# Reading a flavodoxin minibinder, one side chain at a time

The target is bacterial flavodoxin.

Target sequence: MTGIFFGSTTGTTESVANQIAQELGISSTDIHNVSETPVEATDKYDCLLLGSSTWGCGELQDDWYDFIKSLKSQNLNGKKVGIFGCGDSESYPDTFCDAVGLIYDELSENGCNFIGSFEPKDYTVTDSLICKNGKFVGLAIDDCNESSQKVSERIHEWCNLIKKEIE

Starting minibinder: SAEERLEWQKDWLIDHKRKLVEEARKYGGNPPEKIQKLLRAIQRFYEELLIVLKRRGFDDLIPQLIEAFNSY

In silico complex, binder last:
Amino acid sequence: MTGIFFGSTTGTTESVANQIAQELGISSTDIHNVSETPVEATDKYDCLLLGSSTWGCGELQDDWYDFIKSLKSQNLNGKKVGIFGCGDSESYPDTFCDAVGLIYDELSENGCNFIGSFEPKDYTVTDSLICKNGKFVGLAIDDCNESSQKVSERIHEWCNLIKKEIE
Amino acid sequence: SAEERLEWQKDWLIDHKRKLVEEARKYGGNPPEKIQKLLRAIQRFYEELLIVLKRRGFDDLIPQLIEAFNSY
């Protein structure tokens, strides 16, 4: 089973989470806002999709700070973990989608199997924390600088990628 | 703590806006589109930070943010 866990203040990351759920056939009861969800809700899923926007100074969305600390204390051994997030490449190029990279780094010792890494090809910023060894470690959404059609295309392509990694 | 972190983010935002406004003034009343876009992004972050401060009940930080942000 796959669960989506997102943190969102103004709804952009929630919208991305809902589109991912639609593409993957994930029930609305398996989409969780981290602000109102205990970390133990992750126990029943074999695959976690984790979503956070990046705040301007390269920070996690606010609700993620408590949730990630709790999640890091969990044994995630054998779970698949995909990460997604929103950023603004023109306004915050140095920290574009850093939240994705931060979640990846925080969970690197927890025994999970990261999925959804890809080589960025048509992104204008590729040198923030989301990029490790030439690959984005999760889905990067640049909704302030790209059309809704382009955003949907990126979500669709990423969902096709992770479908193969989930099975 | 959450309050200490949010105070840091408030201070960062205020300082970042101040620098952007000072840069924009070099162009009189018509800064480049890049600077206008950065100012709009700062406005969005300001609004988002207010939502969080209110939700968490950090009442002392709210007037500090509003006063300082709107002083430039």

All structures and binding changes described here are computed predictions, not measurements.

## 1. I42A

The binder's I42, on helix 2, only grazes the target's Y92. Does I42A make a stronger predicted binder, a weaker one, or no difference?

A stronger one, and this variant replaces the starting design as the incumbent. Alanine also just brushes Y92, while the binder's F45 gains contact with the target's C57. Trimming a bulky side chain that contributes little may let its neighbors settle closer to the target's loops.

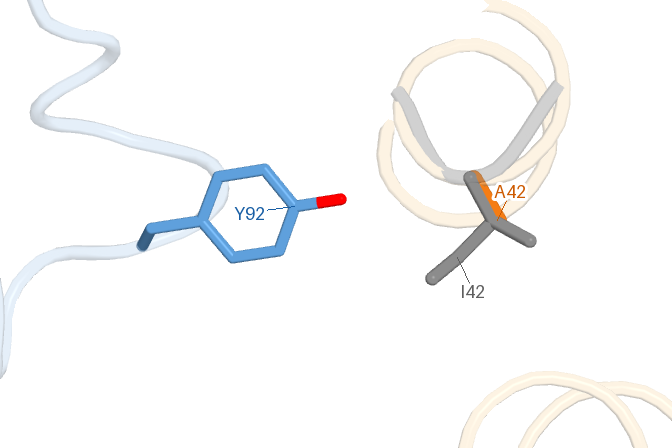
I42A beside the target's Y92, with the old side chain in gray, the new one in orange and the target in blue. The close-ups each come from a single predicted structure, whose polar contacts are dashed; only those that persist from model to model count as bonds in the text.

## 2. V52N

Further along helix 2, V52 rests against the target's W55 and D62. Is V52N likely to harm binding?

Yes, predicted binding weakens, so valine stays. Asparagine keeps the contact with D62 but lets go of W55, as do the binder's L6 and Q9. The binder's E48 picks up W55 and moves its hydrogen bond from the target's T10 to T9. A polar amide probably fits beside the tryptophan ring less well than a compact hydrocarbon.

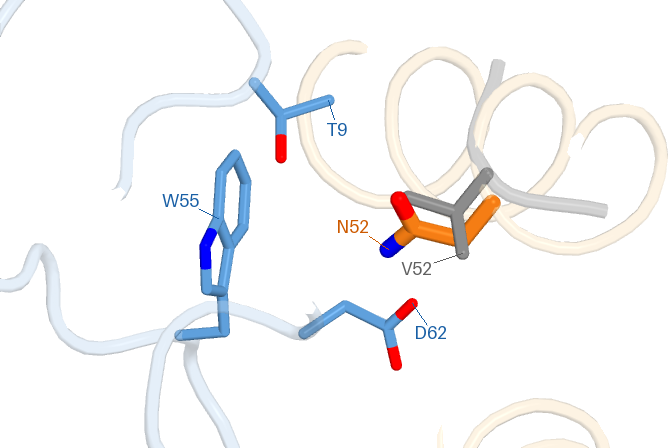
V52N with the target's T9, W55 and D62.

## 3. E48R

E48, on the binder's helix 2, lies against the target's loop residues T9 and T10 and hydrogen bonds to T10. How does the charge reversal E48R rate?

Very harmful in the prediction, and the incumbent stands. Arginine touches the target's T10 and W55 but has neither the T9 contact nor the hydrogen bond, and the binder's L6 slips off W55. Threonine hydroxyls are good partners for a carboxylate, a role that a long, positive side chain seems unable to fill.

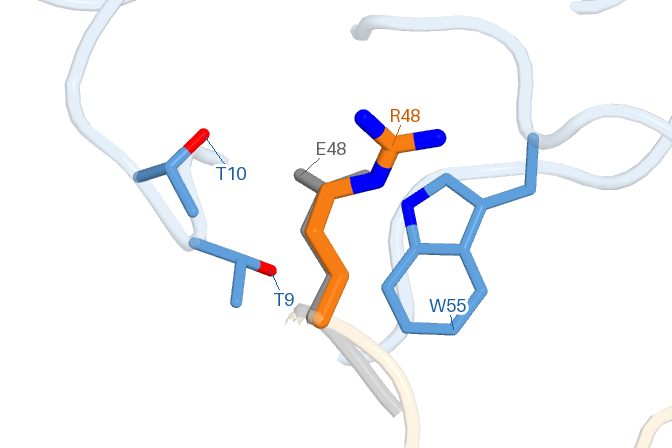
E48R with the target's T9, T10 and W55.

## 4. E48K

E48K puts lysine in place of the same glutamate, with its hold on the target's T9 and T10. Is the modelled binding stronger, weaker or unchanged?

Weaker, though the drop is smaller than with arginine, and glutamate remains. Lysine still lies against both threonines, but the hydrogen bond is gone, and the binder's L6 and L49 lose the target's W55. Simply reaching this loop appears to be insufficient without suitable chemistry at the side chain's tip.

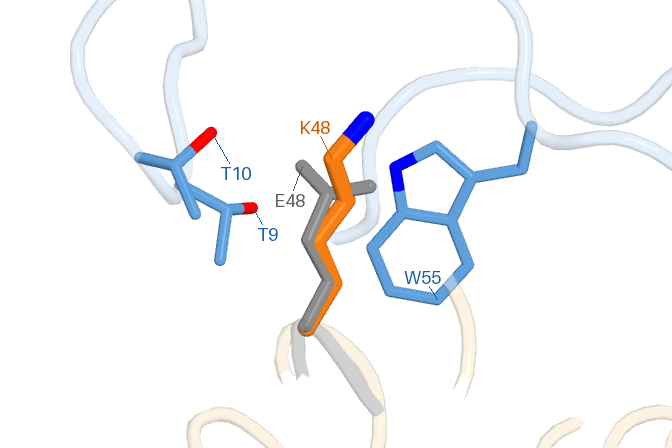
E48K with the target's T9, T10 and W55.

## 5. I51T

The binder's I51, on helix 2, leans on the target's T9. Should we expect I51T to hurt binding?

No, it is predicted to be about neutral, and the incumbent keeps isoleucine. Threonine has no lasting contact with the target, while the binder's E48 gains one with the target's W55. That gain may offset the loss, or threonine's branched shape may preserve enough of what isoleucine provides.

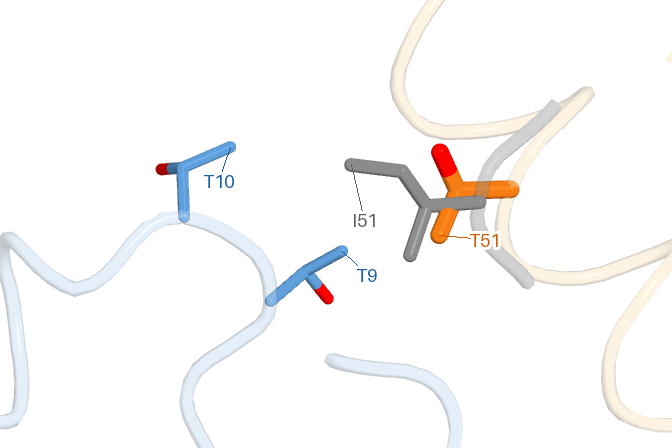
I51T with the target's T9 and T10.

## 6. R40E

R40 sits on the binder's helix 2 and makes no consistent contact with flavodoxin. How does R40E rate as a change to binding?

Beneficial, according to the prediction, and the new incumbent carries both I42A and R40E. Glutamate makes no consistent contact either, although the binder's E48 now meets the target's W55. Direct contacts at position 40 cannot explain the gain. One possibility is longer-range electrostatics: the change could suit the binder's own positive neighbors, K37 and R44, and steady the helix.

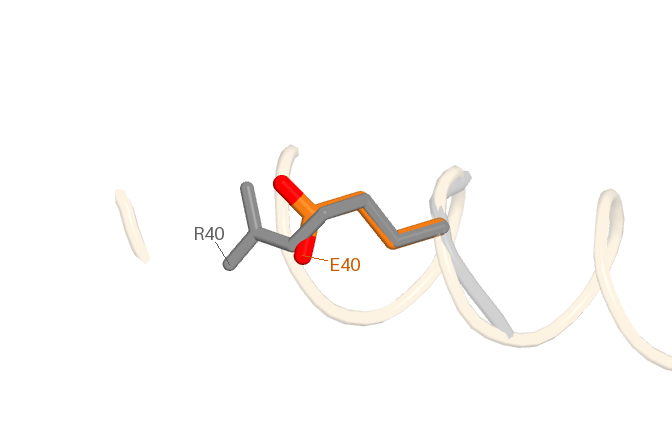
R40E, with no target residue near enough to be drawn.

## 7. R56N

Near the end of helix 2, the binder's R56 lies against the target's D62 and forms salt bridges with both D62 and D66. Where does R56N fall: stronger predicted binding, weaker, or the same?

Weaker, so arginine is retained. Asparagine only skims D62, and the salt bridges disappear. It probably lacks both the reach and the charge to engage these aspartates, which sit about a turn apart on a target helix.

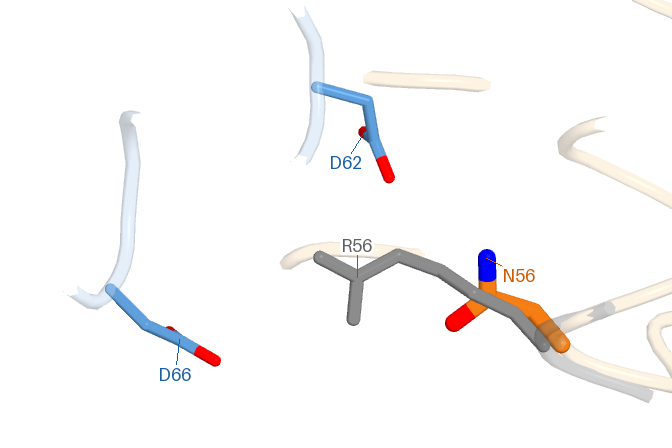
R56N with the target's D62 and D66.

## 8. W12M

On the binder's helix 1, W12 covers the target's G56, C57 and Y92. Is W12M likely to be harmful?

Yes, predicted binding falls sharply, and the variant is set aside. Methionine manages only a faint contact with C57. The binder's Q9 also loses the target's C57 and E59, and its L6 loses the target's W55. A broad, rigid indole can span neighboring loops, and a slender, flexible chain apparently cannot stand in for it, even though both are hydrophobic.

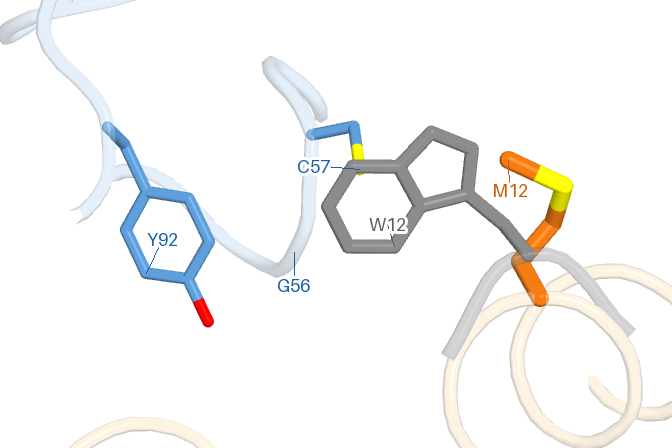
W12M with the target's G56, C57 and Y92.

## 9. K37N

In the incumbent, K37 on helix 2 has only glancing contact with the target's E90 and S91. How should K37N be rated?

Neutral, as far as the prediction can tell, so lysine stays. Asparagine lightly touches S91, and elsewhere the binder's R55 loses a salt bridge to the target's D62. Position 37 seems to lie at the rim of the interface, where there is little to give up.

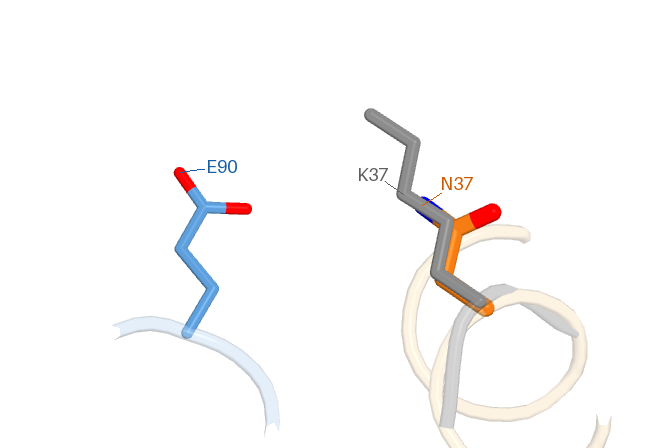
K37N with the target's E90.

## 10. R56T

R56T replaces the helix 2 arginine that pairs with the target's D62 and D66. Does computed binding rise, fall or hold?

It falls, and the incumbent is unchanged. Threonine makes no persistent contact with flavodoxin, and the binder's L6 comes away from the target's W55. Asparagine and threonine differ in shape but are both short and uncharged, which points to the missing salt bridges as the shared cost.

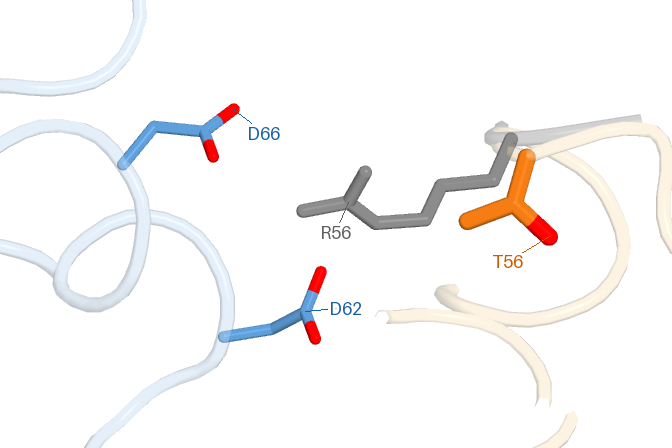
R56T with the target's D62 and D66.

## 11. V52L

V52L adds a carbon to the helix 2 residue nestled against the target's W55 and D62. Is it expected to damage binding?

Yes, the predicted loss is large, and valine keeps its place. Leucine touches both residues and reaches the target's T9 too. Elsewhere, however, the binder's L6, W8 and R56 lose their packing against the target's W55, E59 and D62, respectively. The likely trouble is shape: a longer side chain in a snug spot can nudge both helices out of position.

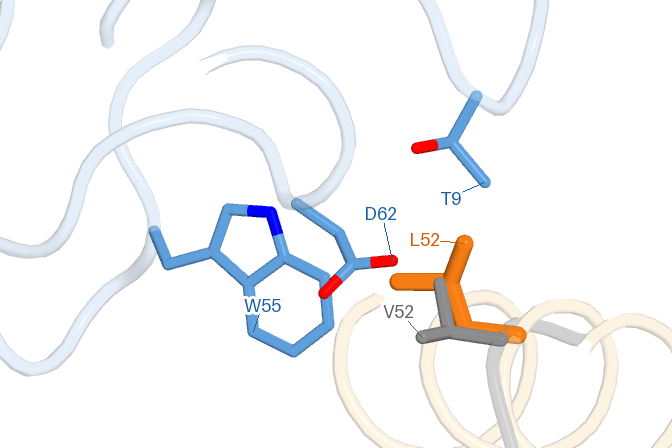
V52L with the target's T9, W55 and D62.

## 12. L6F

The binder's L6, early in helix 1, touches the target's W55. How does L6F rate?

Harmful, the prediction says, and leucine is kept. Phenylalanine ends up against the target's D62 instead of W55. The binder's I51 loses the target's T9, and its R56 no longer nestles against D62. The larger ring may not fit beside the tryptophan, and a carboxylate is a poor substitute as its partner.

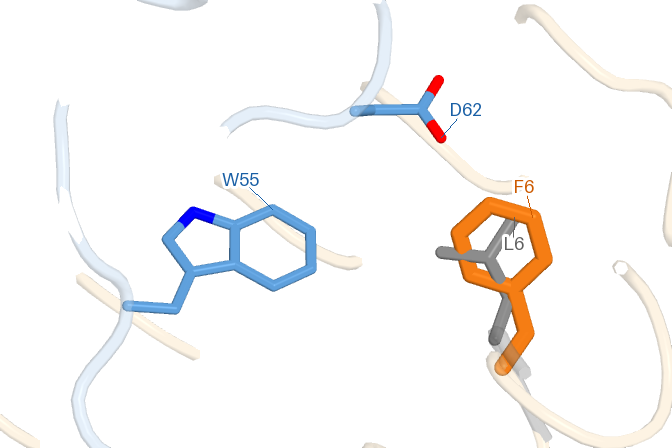
L6F with the target's W55 and D62.

## 13. A41V

A41, on the binder's helix 2, sits against the target's Y92 and hydrogen bonds to it through the backbone. Is A41V predicted to bind more strongly, more weakly or about the same?

Much more weakly, so alanine remains. Valine contacts the target's S91 and Y92, but the backbone hydrogen bond is lost. So are the binder's R44 salt bridge to the target's D88 and its R56 packing on the target's D62. The extra methyl groups probably prop the helix away from a loop it needs to approach closely.

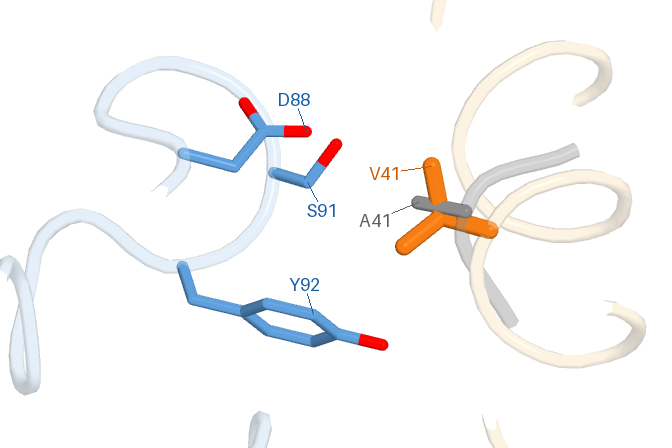
A41V with the target's D88, S91 and Y92.

## 14. E48H

In the current incumbent, E48 on helix 2 touches the target's T9, T10 and W55, with hydrogen bonds to T10 and W55. Is E48H likely to hurt?

Yes, modelled binding is far weaker, and glutamate stays. Histidine contacts and hydrogen bonds to T9 and W55 but leaves T10. On helix 1, the binder's L6 and Q9 lose W55, and its W8 loses the target's E59. Together with arginine and lysine, this suggests that the site prefers glutamate's charge and geometry over hydrogen bonding in general.

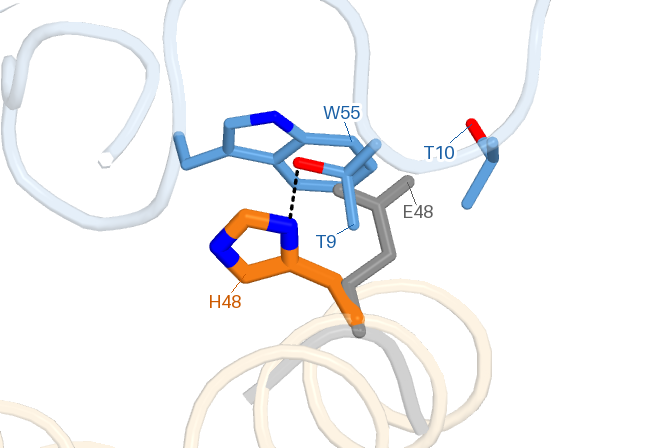
E48H with the target's T9, T10 and W55.

## 15. F45I

F45, in the middle of the binder's helix 2, lies across the target's W55, G56 and C57. What rating does F45I earn?

It is predicted to be harmful and is not carried forward. Isoleucine leaves that loop and touches the target's Y92 instead. The binder's H16 gains a hydrogen bond to Y92 while its A41 loses one, and its L6 and Q9 lose the target's W55 and C57, respectively. Isoleucine seems to offer no way of holding on to the loop around W55.

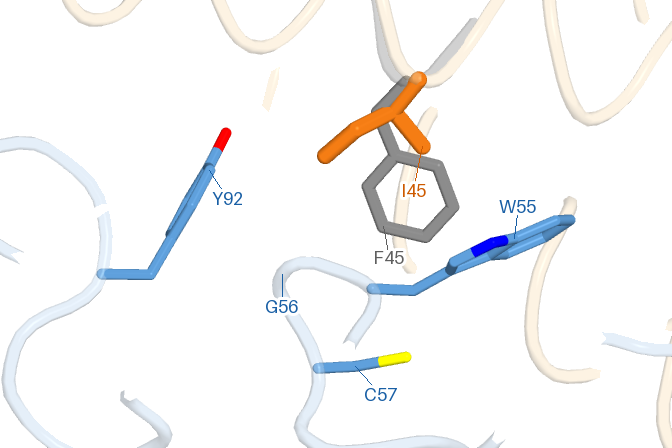
F45I with the target's W55, G56, C57 and Y92.

## 16. F45D

F45D exchanges the same ring, resting on the target's W55, G56 and C57, for a small acid. Is the predicted result a stronger binder, a weaker binder or no change?

A stronger binder, and F45D joins I42A and R40E in the incumbent. Aspartate touches the target's W55 and Y92 and hydrogen bonds to both Y92 and the G56 backbone. The binder's A42 adds a backbone hydrogen bond to Y92.

There are costs: the binder's L6 contact and E48 hydrogen bond with W55 disappear, as does its R56 packing on the target's D62. The new bonds presumably outweigh them. A surface covered by a hydrophobic residue can still hold polar groups that a well-placed carboxylate serves better.

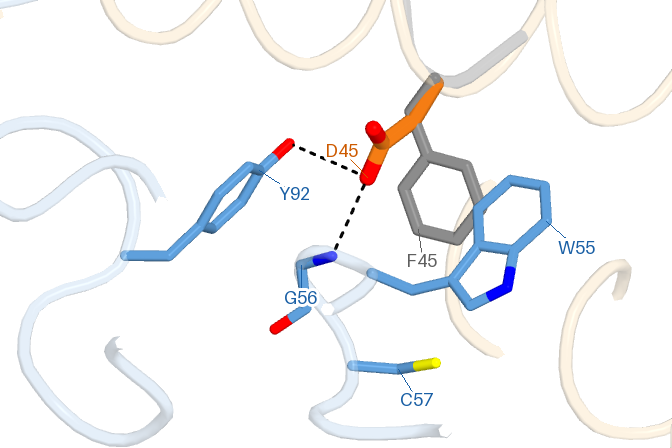
F45D with the target's W55, G56, C57 and Y92.

## 17. I51S

The binder's I51 still reaches from helix 2 to the target's T9. Is I51S likely to be detrimental?

Yes, computed binding weakens, and isoleucine stays. Serine hardly reaches T9, and the binder's A42 loses its backbone hydrogen bond to the target's Y92. Since threonine is tolerated without a firm T9 contact, some bulk or branching may matter more than that contact does. The two replacements face different incumbents, though, so the comparison is loose.

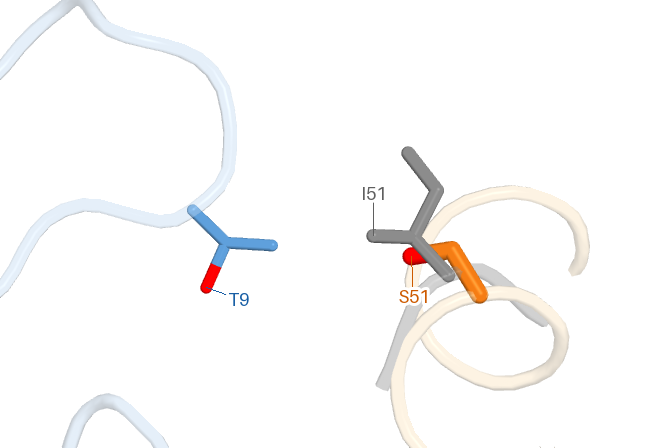
I51S with the target's T9.

## 18. V52L alongside D45

V52L returns, now in a binder carrying D45, where the helix 2 valine still meets the target's W55 and D62. How does it rate in this setting?

Strongly harmful to predicted binding, and the incumbent holds. Leucine touches the target's T9 and D62 but loses W55, which the binder's W12 and L13 now contact. The binder's W8 and Q9 lose the target's E59 and C57, respectively, and its A41 loses the hydrogen bond to the target's Y92. A large penalty in both backgrounds supports the idea that this spot is sized for valine.

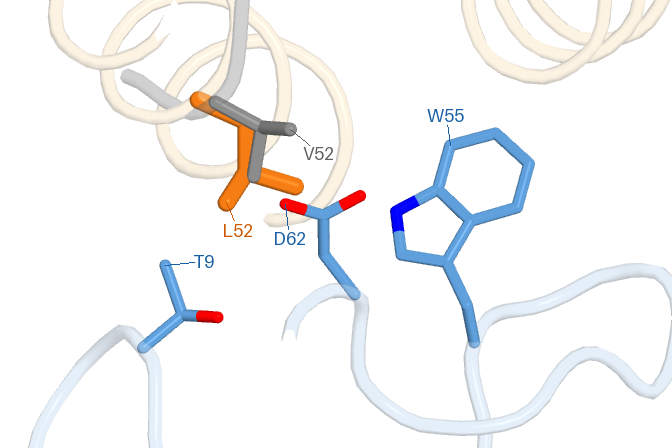
V52L with the target's T9, W55 and D62.

## 19. Q9R

On the binder's helix 1, Q9 lies against the target's C57 and E59. Does Q9R strengthen predicted binding, weaken it or leave it alone?

It weakens it greatly, so glutamine is retained. Arginine touches the target's W55 and E59, forms a salt bridge with E59 and hydrogen bonds to the backbone of the target's L60. Meanwhile, the binder's A41 and A42 lose their hydrogen bonds to the target's Y92, and its D45 loses the one to the target's G56. Making room for arginine appears to disrupt a network worth more than the new salt bridge.

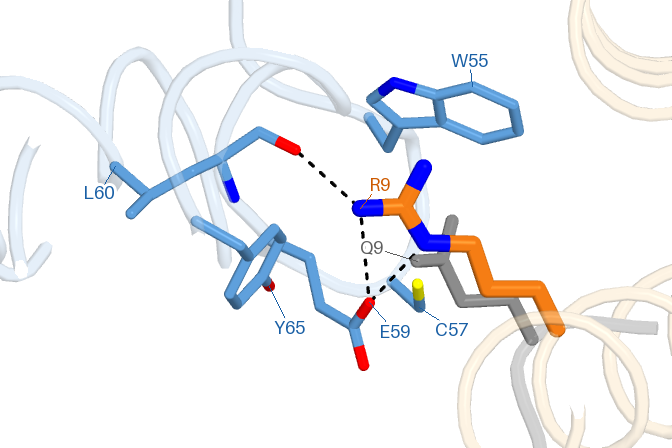
Q9R with the target's W55, C57, E59, L60 and Y65.

## The best design

The top-ranked design is variant 16, which combines R40E, I42A and F45D. It is predicted to bind far better than the starting design, and its interface is modelled with confidence.

Final sequence: SAEERLEWQKDWLIDHKRKLVEEARKYGGNPPEKIQKLLEAAQRDYEELLIVLKRRGFDDLIPQLIEAFNSY

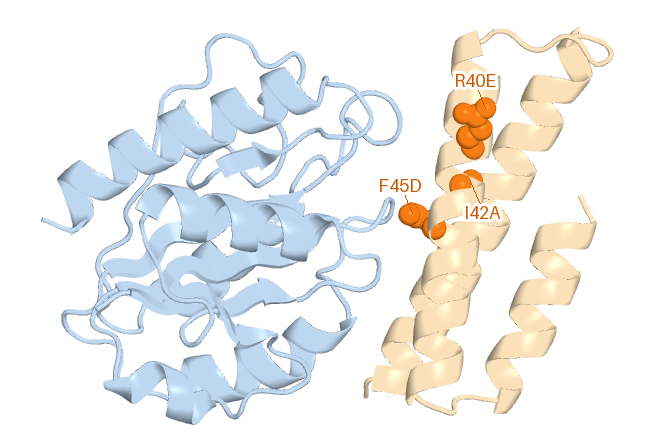
The whole final complex, with flavodoxin in pale blue, the binder in pale orange and the side chains from R40E, I42A and F45D as orange spheres.

## What flavodoxin wants from a binder

The predictions favor a close, partly polar fit to the target loops that carry W55 and Y92. At binder position 45, aspartate links those loops with hydrogen bonds and outranks both phenylalanine and isoleucine. Small alanines suit binder positions 41 and 42, where the backbone approaches Y92. From helix 1, the broad ring of W12 covers the same loops, and glutamine is preferred to arginine at position 9.

Further along helix 2, the predictions favor glutamate at 48 for the target's T9 and T10, a branched residue at 51, compact valine at 52, and arginine at 56 for the target's D62 and D66. Away from the center, binder position 37 tolerates asparagine, and position 40 does better with glutamate than with arginine despite having no lasting target contact.

The replacements to avoid, on these predictions, are extra bulk at binder positions 6, 9, 41 and 52, a polar amide at 52, a slimmer side chain at 12, serine at 51, basic residues or histidine at 48, and short, neutral residues at 56. A new contact tends to be worth having only if the central network around the target's W55, G56 and Y92 survives it.